# A nanobody against an actinomycete HAD-superfamily hydrolase

Target, a hydrolase of subfamily IA, variant 1: MTERSGFLVTVDVGGTLGTADGPGLAMRLAEASPLPPAQAREIMRSGLHTRSALTETVVTEMCAALRVPPEAFPRDLRPAPFSLYPGTIEALRRISAVATVVTLSNVTCVDADTDGLRALLSPWVSDFFPSCRIGHAKPDPRAFLAVADHFGTSPGGLIHIGDDWACDIVGAVEAGAGAVWISRGRTVPDDSLAVDHGVFVAPDLATAATHIQHLTARSTNP

Starting nanobody: EVQLVESGGGVVQPGGSLRLSCAASGFTVRDHAMYWYRQAAGIERELIASISRDGIIYYVDSVKGRFTISRDNSENTMYLQMNSLRAEDTGLYYCAAIVTFRGGGGRVEKYWGQGTLVTVSS

Modelled complex:
Amino acid sequence: MTERSGFLVTVDVGGTLGTADGPGLAMRLAEASPLPPAQAREIMRSGLHTRSALTETVVTEMCAALRVPPEAFPRDLRPAPFSLYPGTIEALRRISAVATVVTLSNVTCVDADTDGLRALLSPWVSDFFPSCRIGHAKPDPRAFLAVADHFGTSPGGLIHIGDDWACDIVGAVEAGAGAVWISRGRTVPDDSLAVDHGVFVAPDLATAATHIQHLTARSTNP
Amino acid sequence: EVQLVESGGGVVQPGGSLRLSCAASGFTVRDHAMYWYRQAAGIERELIASISRDGIIYYVDSVKGRFTISRDNSENTMYLQMNSLRAEDTGLYYCAAIVTFRGGGGRVEKYWGQGTLVTVSS
């Protein structure tokens, strides 16, 4: 029997597999906040994206931290439809043929649509790990650890694919995971980090899939 | 050596029940994430139910309330109890497991059974 290589691949969703058709809760709060967008996003990543329910306690905390009046907090939200980029399914099929693929996404409990993603991505993606369910958000190393622990492995056994340099790439590297950056024509933000940790730069998911396939083929031929 | 063997498929009338079994060897079912998939003719396999290492259970909406996933550590077997069967439940049912091998740097592999056929005849 031919033995498969044992990679666990974690893949980002938004900006990597596709895009949502409309703003979610986090974008609307960032627009409502007087804080600089980067600061608002960091506050929400640690305090909103990690919460399993939008309770009044969470609303009060986020309004205070973001300096948003409580009456301005968006209330009538539902997940926006998610559209896959062209070629996403074929790329995931190629990766899943040589690795176990799961998602690892930063998403609020209001915007998460895990059932919709399962319908779009099964059987190529085996399992789904939104930050609001696992309680940790990238780049926090505990987000990568939570996925590794779920399968009884370590972050060193992961390869993470994503489009956000800070959350996906710096996060993965600092957690001890391998990293593949979906650049889509952007320049590498930190060349020394990429070189020092062997970050693979892929312009798209199809190129990332080719890279993963080459990793699994190395043990058979130079 | 990891193996998964499904059994319990068959022909049943609408409204009937079947219990599928997925007997595992080479790993312990309670310690690993395990999955049931269904494949109708001409369609890719769809995930219908799963159970995590920690016992967290998921069902797709079309089977929720009718199907029950469980496992029995003493028989090293996962089950799918299927009640109130409908014609659209007809298909080939696969189990799958994501197995971690601790001694090799925590390598992770996905394994499939060969499938068991369920036919719901109208």

The site takes in the target's N-terminal stretch R4 to L8, strand residue T100, helical D115 and R118, the loop from S122 to D127, and a helix end and loop spanning D149 to T153. Numbering is sequential along each chain, with no antibody scheme.

All structures and binding outcomes here are computed, not measured. Each design is built on and compared with the reference, the best sequence so far.

## CDR1 and CDR3

Design 1 is A33->P/G103->S. In CDR1, A33 grazes target H150 and F151, while G103 in CDR3 has no lasting contact. The pair is likely an improvement, and it becomes the reference. P33 rests against target F151, S103 finds no steady partner, and binder E109 gains packing and a hydrogen bond at target S5. Proline against an aromatic ring is a plausible cause, but neither mutation is tested alone.

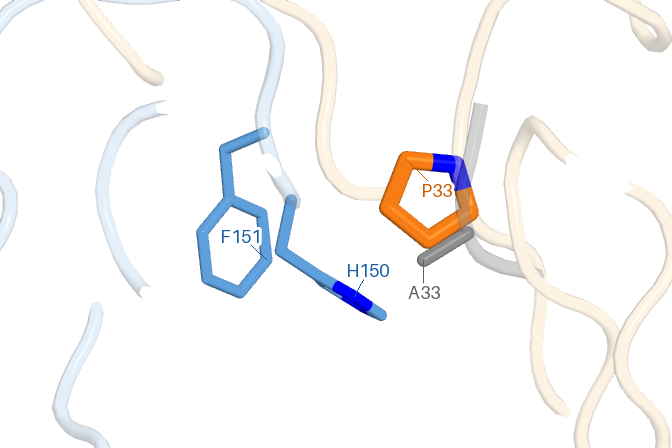
A33->P beside target H150 and F151, with the old side chain gray, the new one orange and target residues blue. In every panel, a dashed line is a polar contact in that particular model; the discussion ignores those that don't recur across predictions.

Design 2 is T100->L. Binder T100 hydrogen-bonds to the backbone of target F151 and lies against G152 and T153. With this mutation, interaction is predicted to be strongly disfavoured. No reliable pose emerges. Leucine is larger and lacks a hydroxyl, so it probably fits this backbone poorly.

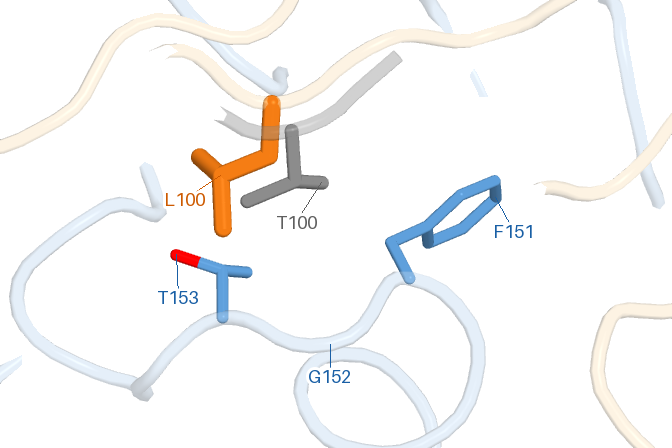
T100->L overlaid on the reference pose, with target F151, G152 and T153.

Design 3, K110->Y, replaces a CDR3 lysine that hydrogen-bonds to target S126. The variant performs far worse than the reference in the model, and its placement is uncertain. A rigid ring may be unable to reproduce lysine's flexible reach.

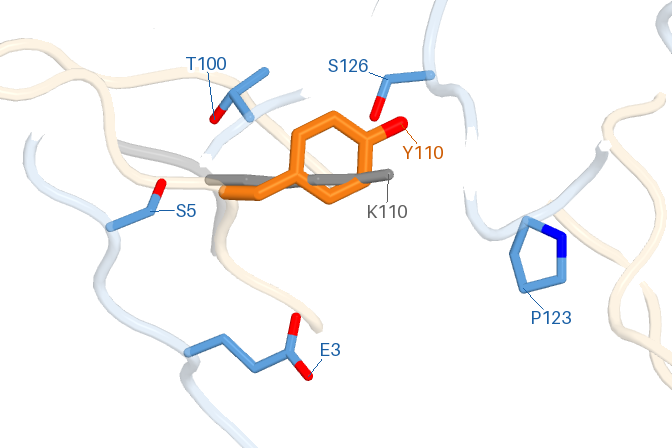
K110->Y overlaid on the reference pose, near target S5, P123 and S126.

Design 4 is V108->T, at a CDR3 valine nestled against target L8 and T153. My read is a large predicted loss in affinity. No dependable complex forms. Threonine has nearly valine's shape, so the likely problem is a hydroxyl where the target offers nonpolar packing.

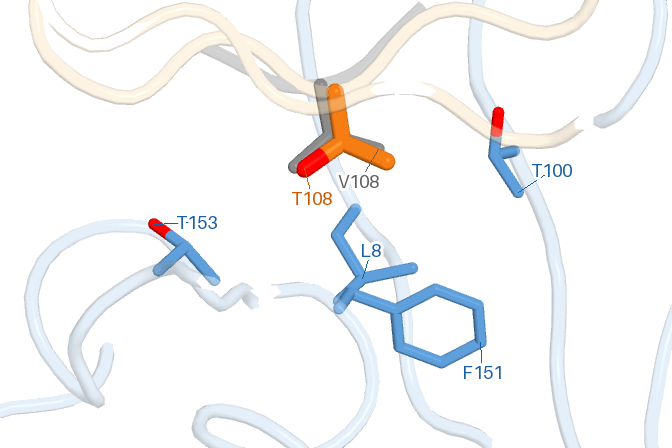
V108->T among target L8, T100, F151 and T153.

Design 5, K110->S, again changes the partner of target S126. It is likely a major setback, and the binding mode is unresolved. Serine can hydrogen-bond, but it is uncharged and probably too short to span the gap.

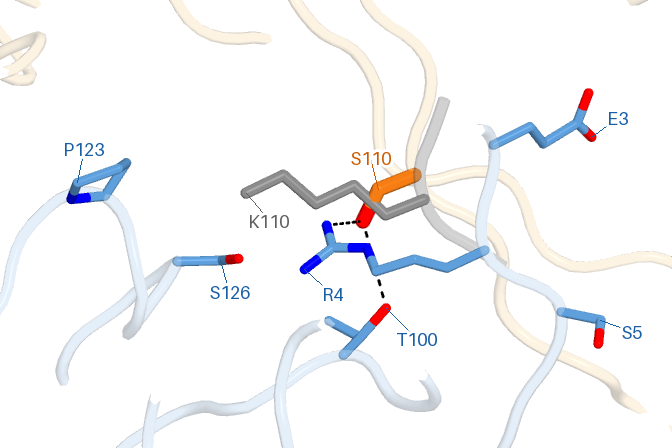
K110->S with target S5, T100, P123 and S126.

## CDR3 along the target's N-terminus and S126

Design 6 is E109->T/Y111->K. Binder E109 lies against target R4 and S5 and hydrogen-bonds to the S5 backbone, while binder Y111 leans on R4. Under this variant, interaction is expected to be disfavoured. Both new residues engage target E3 instead, T109 by packing and K111 through a salt bridge. Binder R107 picks up target F7 and S219, and binder V108 trades target T153 for T100. The new contacts apparently fail to repay those lost.

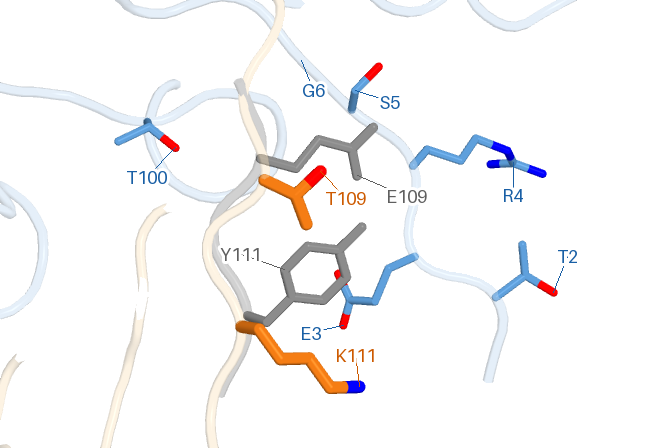
E109->T/Y111->K beside target T2 through G6 and T100.

Design 7, Y111->Q, changes only the tyrosine resting on target R4. Its computed performance is far below the reference. Q111 holds no steady contact, binder E109 lets go of target S5, and binder Y58 loses a hydrogen bond to target R118, although binder V108 and K110 gain contact with target T100. The ring may help hold this end of CDR3 in place.

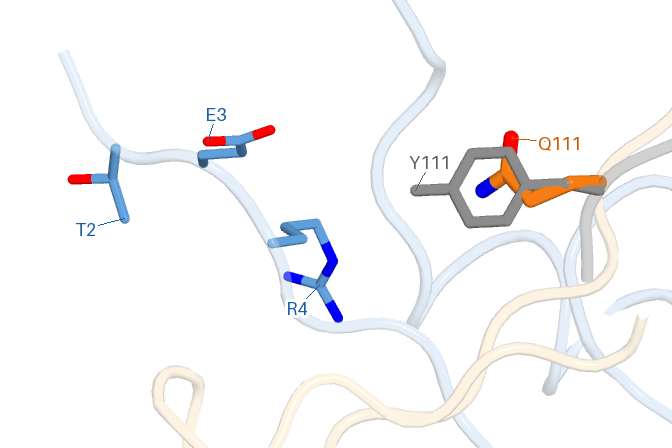
Y111->Q near target T2, E3 and R4.

Design 8 is K110->H, at the lysine bonded to target S126. I read this as a steep drop in predicted affinity. H110 only brushes target T100 and S126, and binder W112 comes away from target P123. Taken with tyrosine and serine, this suggests that polarity is not enough without lysine's length or charge.

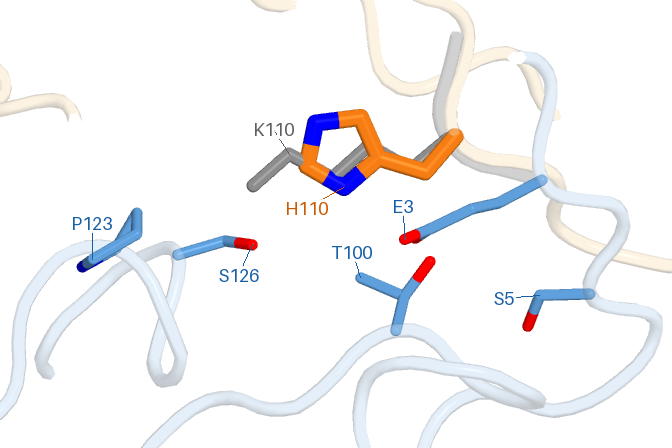
K110->H near target T100, P123 and S126.

## The three CDRs across the site

Design 9 is Y35->F/R53->Y. Y35 in CDR1 hydrogen-bonds to target D127, while R53 in CDR2 bonds to the backbone of target D149 and lies on F151. The pair is likely a severe setback, with no trustworthy pose. Phenylalanine lacks the hydroxyl that D127 accepts a bond from, and tyrosine lacks arginine's guanidinium. Either change could be responsible.

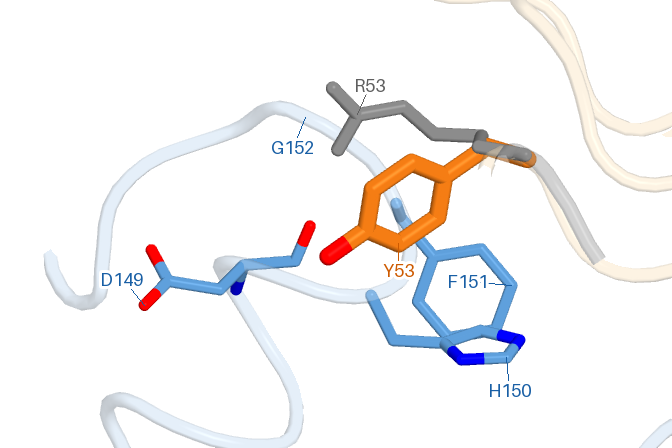
R53->Y overlaid on the reference pose, with target D149 through G152.

Design 10 is R107->K/Y111->A, at CDR3 residues touching target G6 and R4 respectively. Interaction is predicted to be heavily disfavoured, and the nanobody cannot be placed with confidence. Removing the ring at 111 is a reasonable suspect given design 7, though the lysine may contribute.

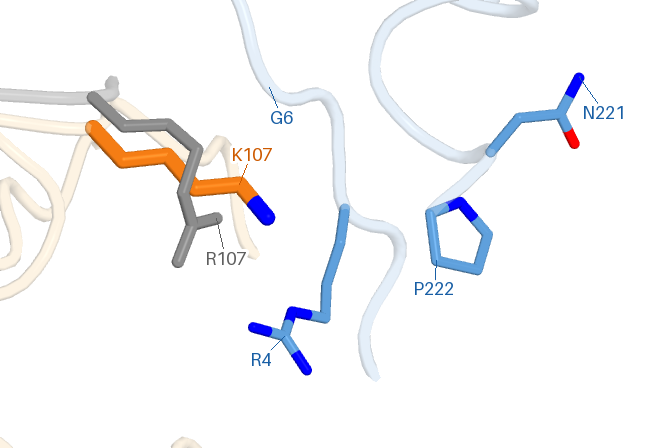
R107->K with target R4, G6, N221 and P222.

Design 11, R53->L, changes just the arginine that meets target F151 and the D149 backbone. The modelled variant fares much worse than the reference and has no well-defined pose. Leucine could pack against a ring, but its side chain cannot donate a hydrogen bond. Arginine probably suits the exposed carbonyls at this helix end.

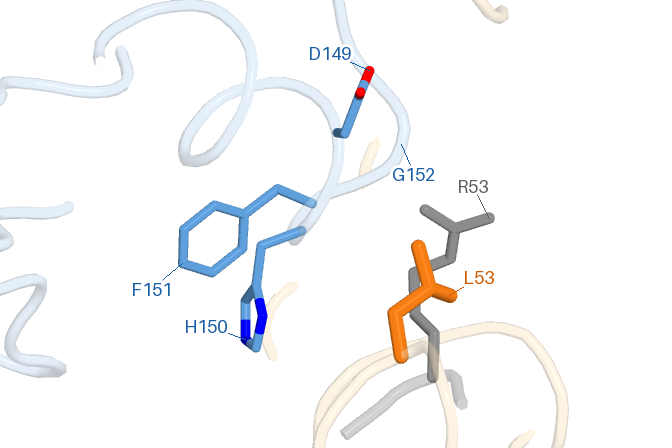
R53->L overlaid on the reference pose, with target D149 through G152.

## CDR3 beside target R4

Design 12 is E109->F, replacing the glutamate that contacts target R4 and S5 and bonds to the S5 backbone. My read is a large predicted gain in affinity, and this becomes the reference. F109 sits against target R4 and G6, giving up the S5 contacts. A broad ring may cover arginine's long side chain and the open backbone at glycine well enough to outweigh the lost hydrogen bond.

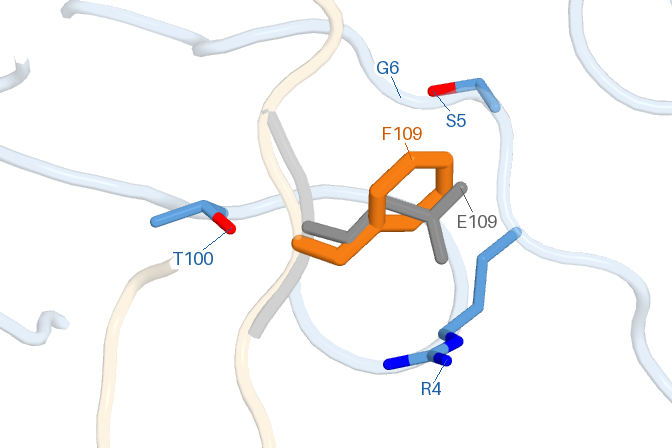
E109->F with target R4, S5, G6 and T100.

Design 13 is R102->L/Y111->Q. In the new reference, binder R102 only skims target G152, and binder Y111 has just a light touch on target R4. The pair is likely a major step back, leaving no credible pose. Such faint contacts do not explain the result, though Y111->Q alone is also costly in design 7.

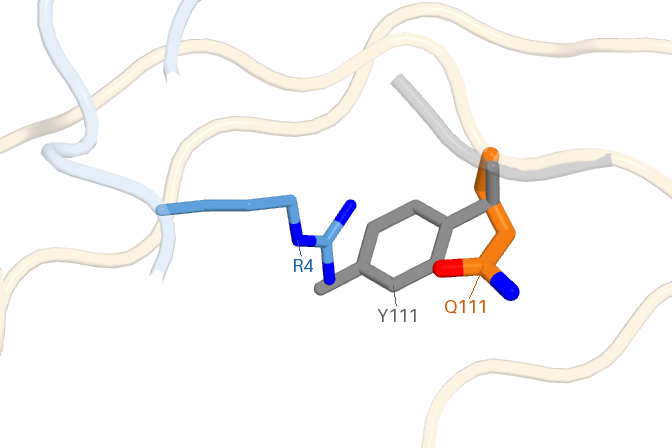
Y111->Q overlaid on the reference pose, beside target R4.

## CDR3 around target F151

Design 14 is I98->L, at an isoleucine packed against target T100 and F151. Under this variant, interaction is expected to be sharply disfavoured, and no settled pose appears. The two side chains are equal in size and both hydrophobic, so the position of the branch probably matters, either for fit or for loop shape.

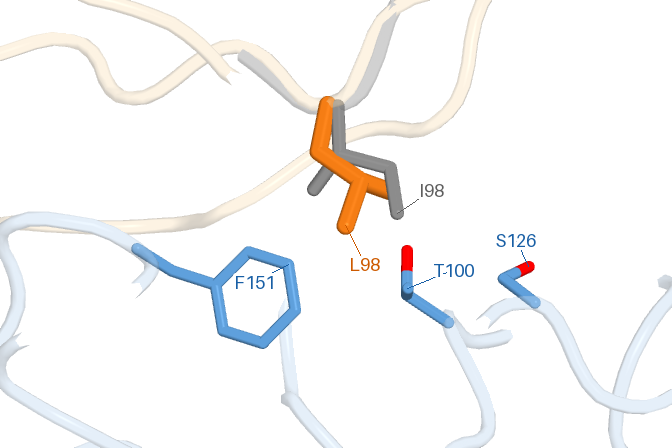
I98->L overlaid on the reference pose, with target T100, S126 and F151.

Design 15, T100->G, removes the binder side chain that meets the target's F151 backbone, G152 and T153. It performs far worse than the reference in the prediction. G100 bonds to F151 backbone to backbone, but the pose shifts. Binder P33, G105 and R107 gain contacts with target H150, G157 and T153 respectively, while binder Y37 and R45 leave target P123 and binder F109 leaves target R4. Threonine may keep the loop aligned in a way flexible glycine cannot.

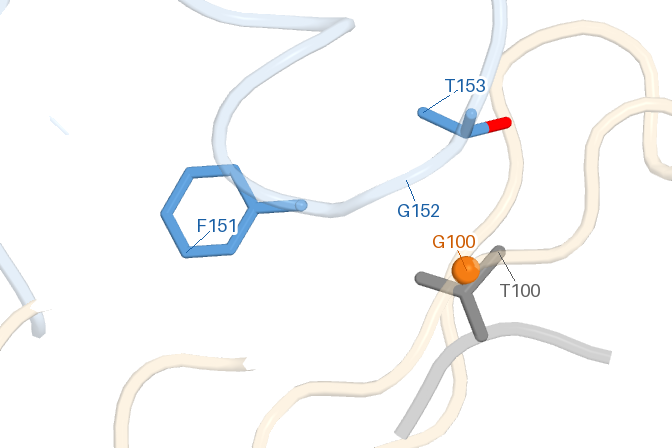
T100->G beside target F151, G152 and T153.

Design 16 is T100->F, at the same threonine against target F151 to T153. I expect a large loss in affinity. The model yields no convincing pose, and the ring is probably too bulky. With leucine and glycine also faring badly, the position appears to need threonine's compact, branched, polar side chain.

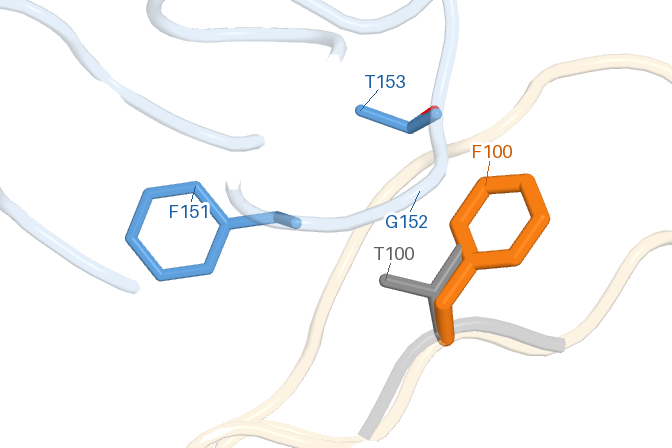
T100->F overlaid on the reference pose, with target F151, G152 and T153.

## The whole interface

Design 12 is the best of the series. It carries A33->P/G103->S/E109->F, has a confidently modelled interface, and is predicted to bind far better than the start.

Its sequence: EVQLVESGGGVVQPGGSLRLSCAASGFTVRDHPMYWYRQAAGIERELIASISRDGIIYYVDSVKGRFTISRDNSENTMYLQMNSLRAEDTGLYYCAAIVTFRSGGGRVFKYWGQGTLVTVSS

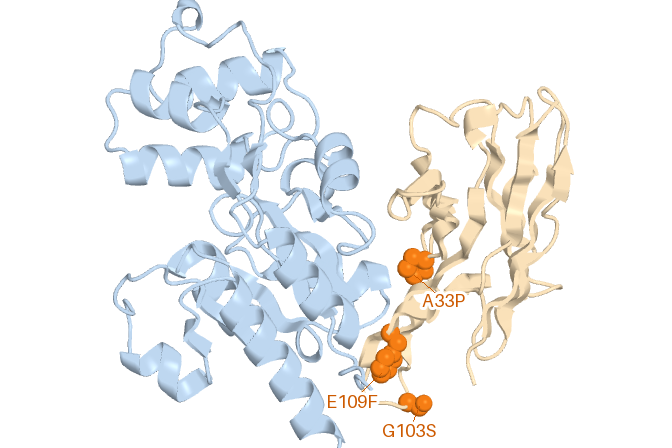
The final complex, with the target pale blue, the binder pale orange and the side chains that differ from the start as orange spheres.

The predictions favour a closely fitted CDR3, with isoleucine at 98 against target T100 and F151, threonine at 100 along the target's F151 to T153 stretch, and nonpolar valine at 108 against target L8. They also favour phenylalanine over glutamate at 109 beside target R4 and G6, lysine at 110 reaching target S126, and tyrosine at 111 despite its light contact.

Outside CDR3, they favour arginine at binder position 53 for the target's helix end. Binder P33 on target F151 and binder Y35 at target D127 look worth keeping, though both are tested only in paired mutations. The framework contacts with target P123 and W124 are not tested by mutation.

The changes predicted to hurt are adding bulk or removing the side chain at binder position 100, moving the branch at 98, adding polarity at 108, and replacing the long basic side chains at 53 and 110. Even substitutions that look conservative can carry a large predicted cost against this target.